Scientist: The target is a CopG family transcriptional regulator from Oxalobacteraceae, possibly just one domain of it.

Its sequence is: MKNVSKIGRTPKGATSQPLGVRLAPDEVLEVETFAAAQQRSRAWFLRFLILRGLADYKRELATQTTH

The starting design, an 83-residue minibinder, is: SELDVEIFVAADSERFRRARERARREAEQAESEEELLEISRSYVEEFERIEEEEGLEVEEPIYVFVFTNKRTGEMLIYIFFVQ

Predicted starting complex, target first:
Amino acid sequence: MKNVSKIGRTPKGATSQPLGVRLAPDEVLEVETFAAAQQRSRAWFLRFLILRGLADYKRELATQTTH
Amino acid sequence: SELDVEIFVAADSERFRRARERARREAEQAESEEELLEISRSYVEEFERIEEEEGLEVEEPIYVFVFTNKRTGEMLIYIFFVQ
Repeated sequence: MKNVSKIGRTPKGATSQPLGVRLAPDEVLEVETFAAAQQRSRAWFLRFLILRGLADYKRELATQTTH
Repeated sequence: SELDVEIFVAADSERFRRARERARREAEQAESEEELLEISRSYVEEFERIEEEEGLEVEEPIYVFVFTNKRTGEMLIYIFFVQ
């Protein structure tokens, strides 16, 4: 929390807790293959997939709540 | 060791490029996942500082650290969401 959280407890600049994700070698190979196909880094491509998946999921939830 | 490191930062400037390169070099020398996490945390603080000093507006800043073990082919990914 870099702006206002935890005043007096956490010094300015204390890091947030990340999400840790591990991929097995065969999953990594697919990521590398498709990232290279788009001429993008693996990190860029992983972020792209996460955001795409999140958008898809949000869309699915909206369908469930809309009659 | 035999670690391949990639870091995603949405902003694109020379300061970020140099900071990413330093982070990569430090991570390549790390001896444990605990060190990798500490390096990642430290550089997120540096990235946030650069953003503040340069007055950058970054939509939902997300920093992604990707560590690939060249020997095993396994990948460890840390994703930082800034609030």

Where does it sit?

Colleague: Along a target strand and against a neighboring helix. The binder's third strand pairs backbone to backbone with target L19, V21 and L23, while its first two strands meet the helix around target R42, A43 and R47. Every structure and binding effect here is inferred by computation rather than observed.

Scientist: The first trial makes F8A and E60S in the binder. F8, on the first strand, rests against target A43, W44 and R47; loop residue E60 has no steady contact. Does the pair strengthen or weaken the predicted complex?

Colleague: It strengthens it, becoming the running best. A8 still meets A43 and R47, and S60 grazes target R47 and L51. Binder I62 gains a backbone hydrogen bond to R47 and packing against R47 and target I50, though binder V66 loses target L46. Less bulk may let the helix settle differently, but neither mutation is isolated.

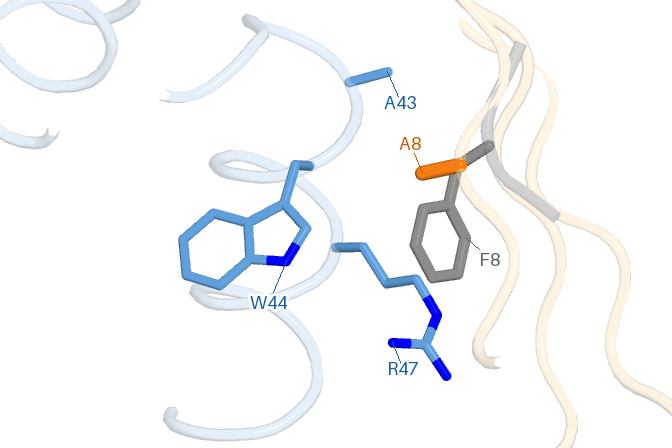
F8A beside target A43, W44 and R47, with the old side chain gray, the new one orange and target residues blue. These views use one predicted model apiece and draw its polar contacts as dashes; the text counts only contacts that most of the models share.

Scientist: Second-strand V66 touches target A43. Third-strand M75 pairs with target L23 and nestles against L23, V28 and R42. Good or bad for binding: V66A with M75F?

Colleague: Bad, by prediction, so both are dropped. No reliable pose emerges, leaving no contacts to explain why.

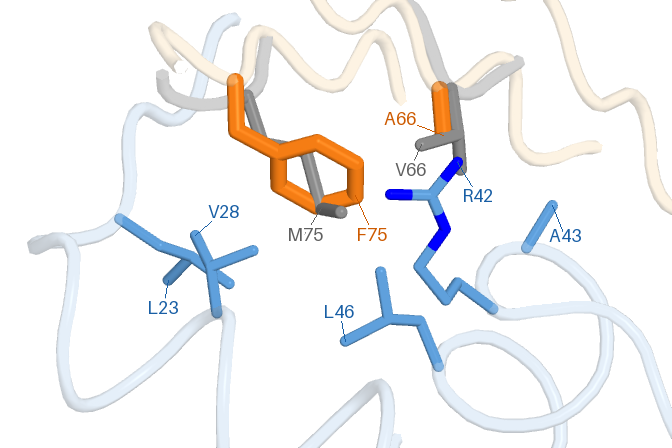
M75F and V66A with target L23, V28, R42, A43 and L46.

Scientist: Third-strand L76 lies against target R22, while Q83, at the binder's end, has no regular partner. Frankly, is L76I with Q83M good news or bad?

Colleague: Bad: predicted binding suffers, and neither is kept. Isoleucine branches closer to the backbone than leucine, but the placement is too uncertain to blame that.

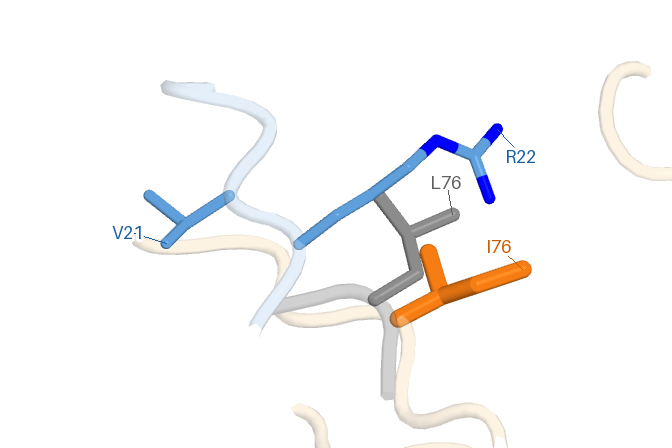
L76I with target V21 and R22.

Scientist: Second-strand V64 contacts target R47, and third-strand F80 contacts target P18. How does V64Y with F80I fare against the running best?

Colleague: It is predicted to fare worse and is discarded. There is no dependable pose, so crowding by tyrosine and the loss of a ring against proline are only guesses.

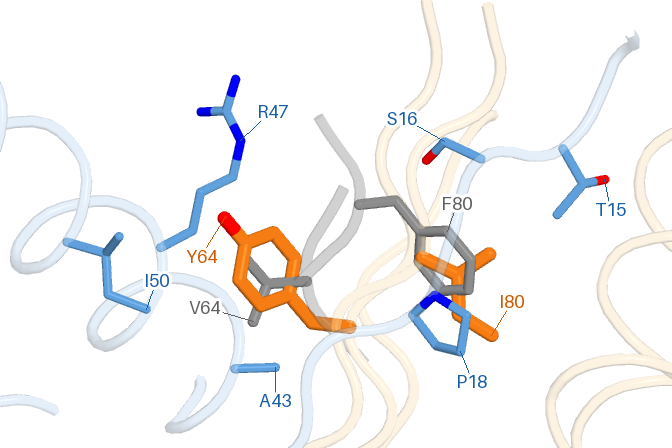
V64Y and F80I with target P18, A43, R47 and I50.

Scientist: Binder loop residue A10 grazes target R47. Third-strand I77 pairs with target V21 and packs among V21, L23 and L46. Would A10P with I77V be a gain or a loss?

Colleague: Neither, as modelled, so the running best stays. P10 sits against R47. V77 keeps the backbone bond but loses the packing, and binder I62 stops packing against target R47 and I50. A gain and a loss may be cancelling.

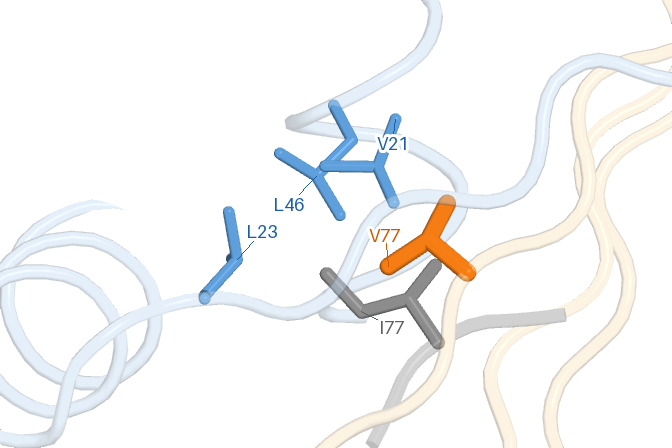
I77V with target V21, L23 and L46.

Scientist: Back to binder M75, lying against target L23, V28 and R42. Does M75E alone strengthen or weaken the complex?

Colleague: It weakens the computed complex, so methionine stays. No trustworthy pose results, but charged glutamate probably suits the greasy patch at L23 and V28 poorly, even with an arginine nearby. Phenylalanine also appears in a losing variant, so shape may matter too.

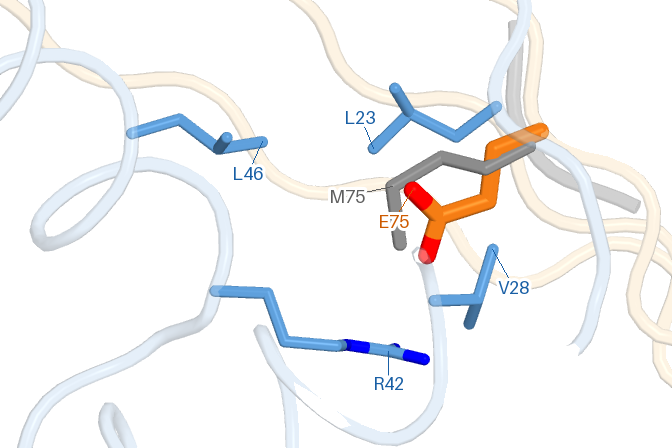
M75E, laid onto the earlier design's pose, with target L23, V28, R42 and L46.

Scientist: First-strand E6 lies along target R42, forms a salt bridge with it, and hydrogen-bonds to the backbone of R42 and A43. Binder I77 meets target V21, L23 and L46. Good or bad: E6Y with I77F?

Colleague: Very bad for predicted binding, and both are rejected. The binder cannot be placed with confidence. Tyrosine gives up the charge and phenylalanine may overfill the hydrophobic patch; either could be responsible.

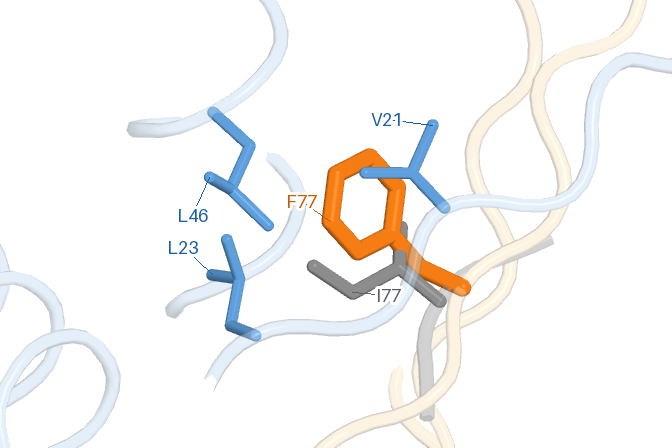
I77F with target V21, L23 and L46.

Scientist: Binder A8 now touches target A43 and R47. Plainly, what is the news for A8Q?

Colleague: Binding is expected to suffer, so alanine remains. There is no clear pose, but with alanine variants ahead of both glutamine and phenylalanine, this spot against the helix seems to prefer something small.

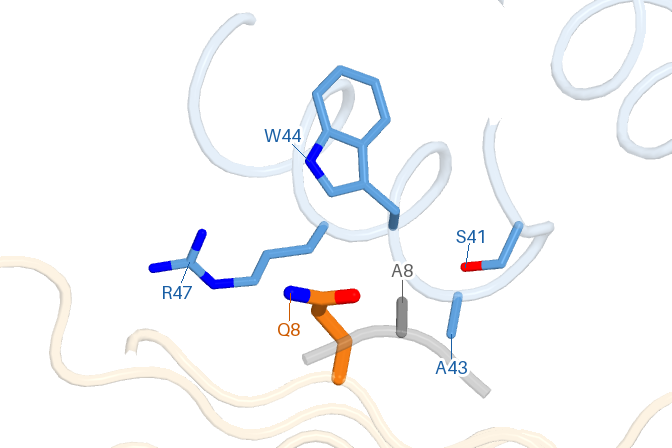
A8Q with target S41, A43, W44 and R47.

Scientist: On the third strand, E74 brushes target L23 and L76 contacts target R22; V82, just past that strand, has no steady partner. How does a variant with E74N, L76F and V82L fare?

Colleague: About equally in the prediction, and it is not adopted. F76 covers target G20 as well as R22, and L82 skims target G13, A14 and T15. N74 holds no contact, and binder M75 loses its packing against L23. The added surface brings no apparent net benefit.

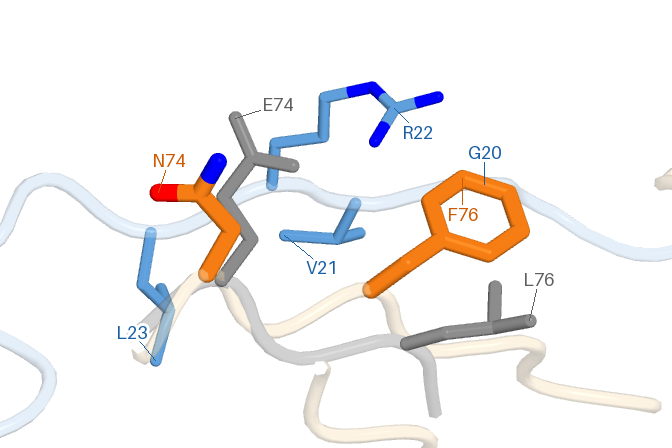
L76F and E74N with target G20, V21, R22 and L23.

Scientist: Binder A10 still only just reaches target R47. Would A10N be a gain or a loss?

Colleague: Neither is predicted, so A10 stays. Asparagine does hydrogen-bond to R47, but such a bond may merely replace those both side chains would make with water.

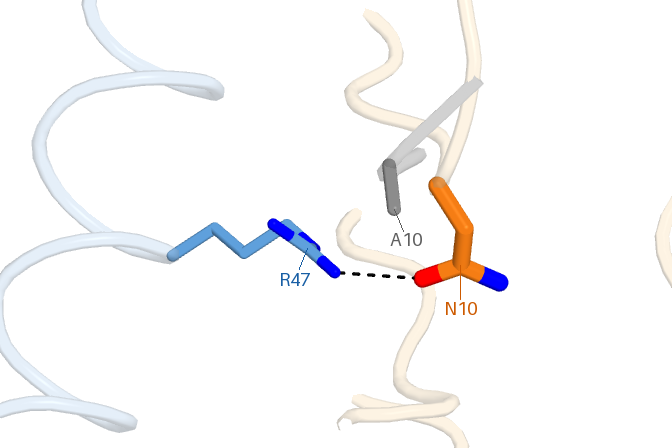
A10N with target R47.

Scientist: V66, on the second strand, rests against target A43. Does V66T strengthen or weaken the complex?

Colleague: It greatly strengthens the modelled complex and becomes the running best. T66 touches the same A43, so the contacts do not explain the jump. Threonine keeps valine's branched shape but swaps a methyl for a hydroxyl, which might suit a partly polar setting.

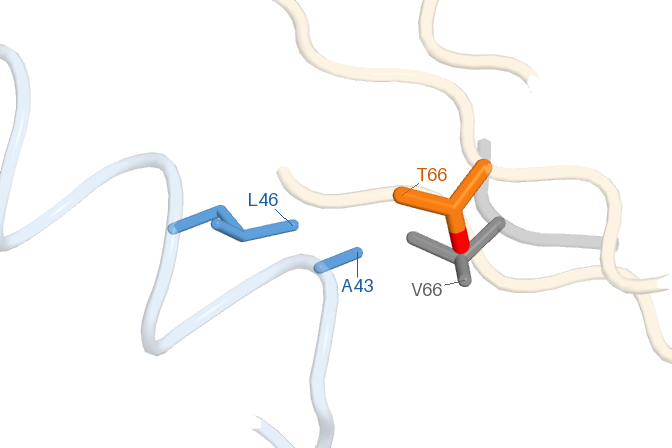
V66T with target A43 and L46.

Scientist: In that design, A10 grazes target R47, second-strand I62 makes a backbone hydrogen bond to R47 and touches target L51, and F80 lies on target P18. Good or bad: A10P, I62V and F80H together?

Colleague: Good, by prediction, and all three join the running best. P10 settles against R47, while V62 and H80 keep their predecessors' contacts. Binder A8 now reaches target W44, and binder F81 reaches target I50, suggesting a snugger fit along the helix. No single mutation can take the credit.

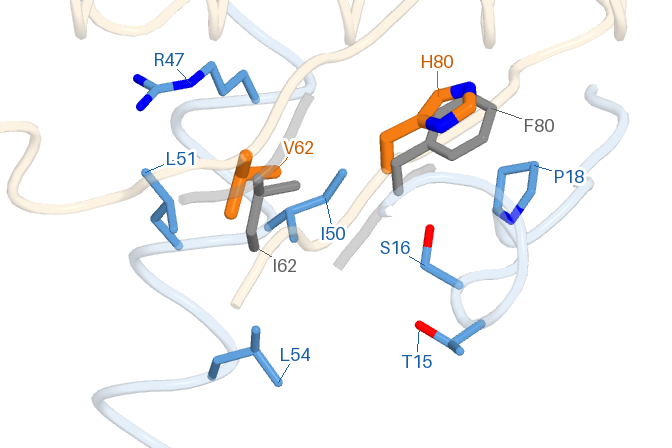
I62V and F80H with target P18, R47, I50 and L51.

Scientist: Binder P10 leans on target R47, and I77 on target V21, L23 and L46. Third-strand I79 pairs with target L19 and touches I50. Frankly, are P10Q, I77L and I79G good news or bad?

Colleague: Bad: predicted binding suffers badly, and none is kept. Both backbone bonds survive, but L77 packs only against L46, G79 loses I50, and Q10 hardly reaches R47. New contacts from binder V64 to target A43 and binder M75 to L46 do not compensate. Strand pairing probably needs side-chain packing behind it, and glycine may also loosen the strand.

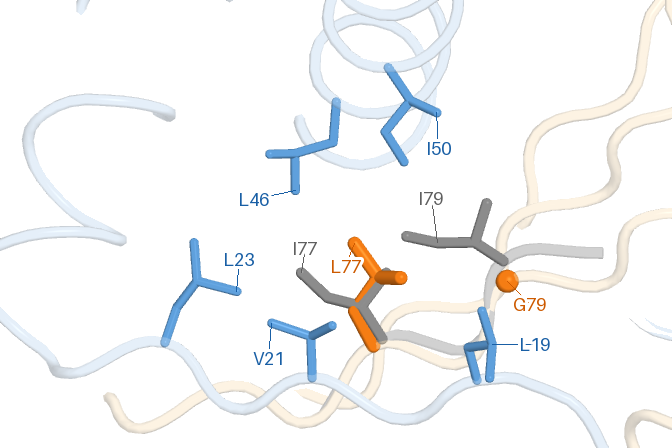
I77L and I79G with target L19, V21, L23, L46 and I50.

Scientist: Binder loop residue V9 brushes target R47. Binder S60 and V62 each make a backbone hydrogen bond to R47 and touch target L51. How do V9I, S60L and V62L fare against the running best?

Colleague: Worse, as computed, so they are set aside. Those contacts persist and L62 adds target I50, but binder F81 loses both I50 and target L19. The longer side chain at 62 may displace that ring.

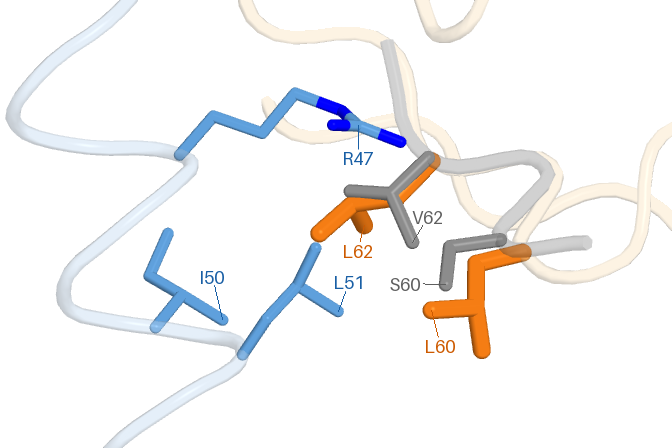
V62L and S60L with target R47, I50 and L51.

Scientist: E48, on the binder's second helix, makes glancing contact with target K12. Would E48M be a gain or a loss?

Colleague: Neither, in the prediction, and E48 stays. Methionine finds no lasting partner, which suggests this position is peripheral.

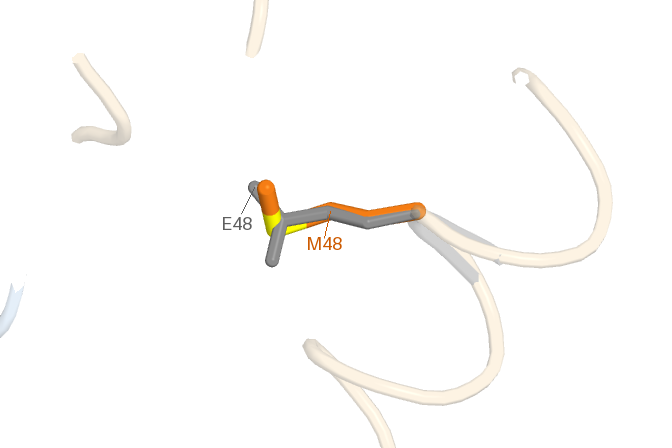
E48M, with the old binder laid onto the new pose and no target residue close enough to draw.

Scientist: Binder R41, also on the second helix, skims target P18, and binder H80 rests on that proline. Does R41K with H80R strengthen or weaken the complex?

Colleague: It sharply weakens the predicted complex, and both are dropped. K41 packs against P18, but R80 leaves it to hydrogen-bond with the backbone of target T15. Binder A8 and P10 also lose their packing against target W44 and R47, respectively. A flat ring at 80 may suit proline best, though no trial changes that position alone.

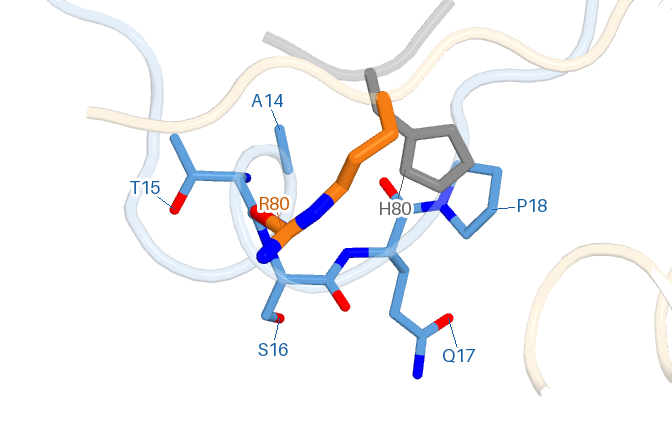
H80R with target A14, T15, S16, Q17 and P18.

Scientist: Which design is best overall?

Colleague: The one carrying F8A, A10P, E60S, I62V, V66T and F80H. It is predicted to bind far better than the start, with a confidently modelled interface.

Its sequence is: SELDVEIAVPADSERFRRARERARREAEQAESEEELLEISRSYVEEFERIEEEEGLEVESPVYVFTFTNKRTGEMLIYIHFVQ

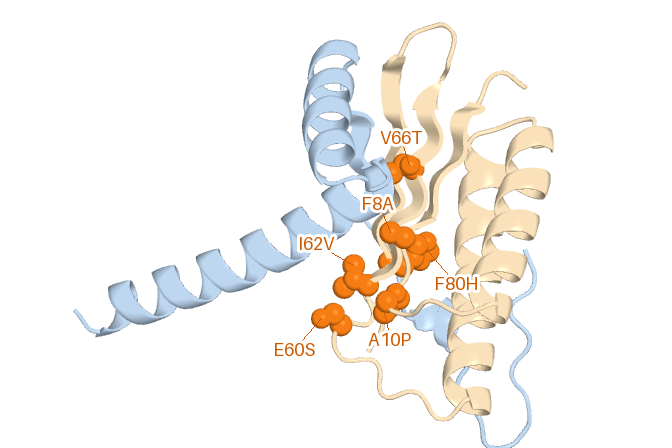
The whole final complex, with the target pale blue, the binder pale orange and side chains that differ from the start as orange spheres.

Scientist: So what does this target want from a binder?

Colleague: The predictions favor a paired strand backed by hydrophobic side chains. Binder M75, I77 and I79 bond to the backbone of target L23, V21 and L19 while reaching target V28, L46 and I50. Beside them, a ring at binder position 80 meets target P18, and binder F81 covers target L19, I50 and L54.

Along the target helix, they favor small alanine at binder position 8 and, most clearly, threonine at 66, both against target A43. Acidic binder residues D4 and E6 form salt bridges with target R42, while compact binder P10, S60 and V62 gather around target R47 and L51.

They argue against glutamate at 75 and glutamine at 8. Less certainly, since these mutations come in groups, they also disfavor losing the acid at 6, a ring at 77, glycine at 79, leucines at 60 and 62, or giving up the ring at 80.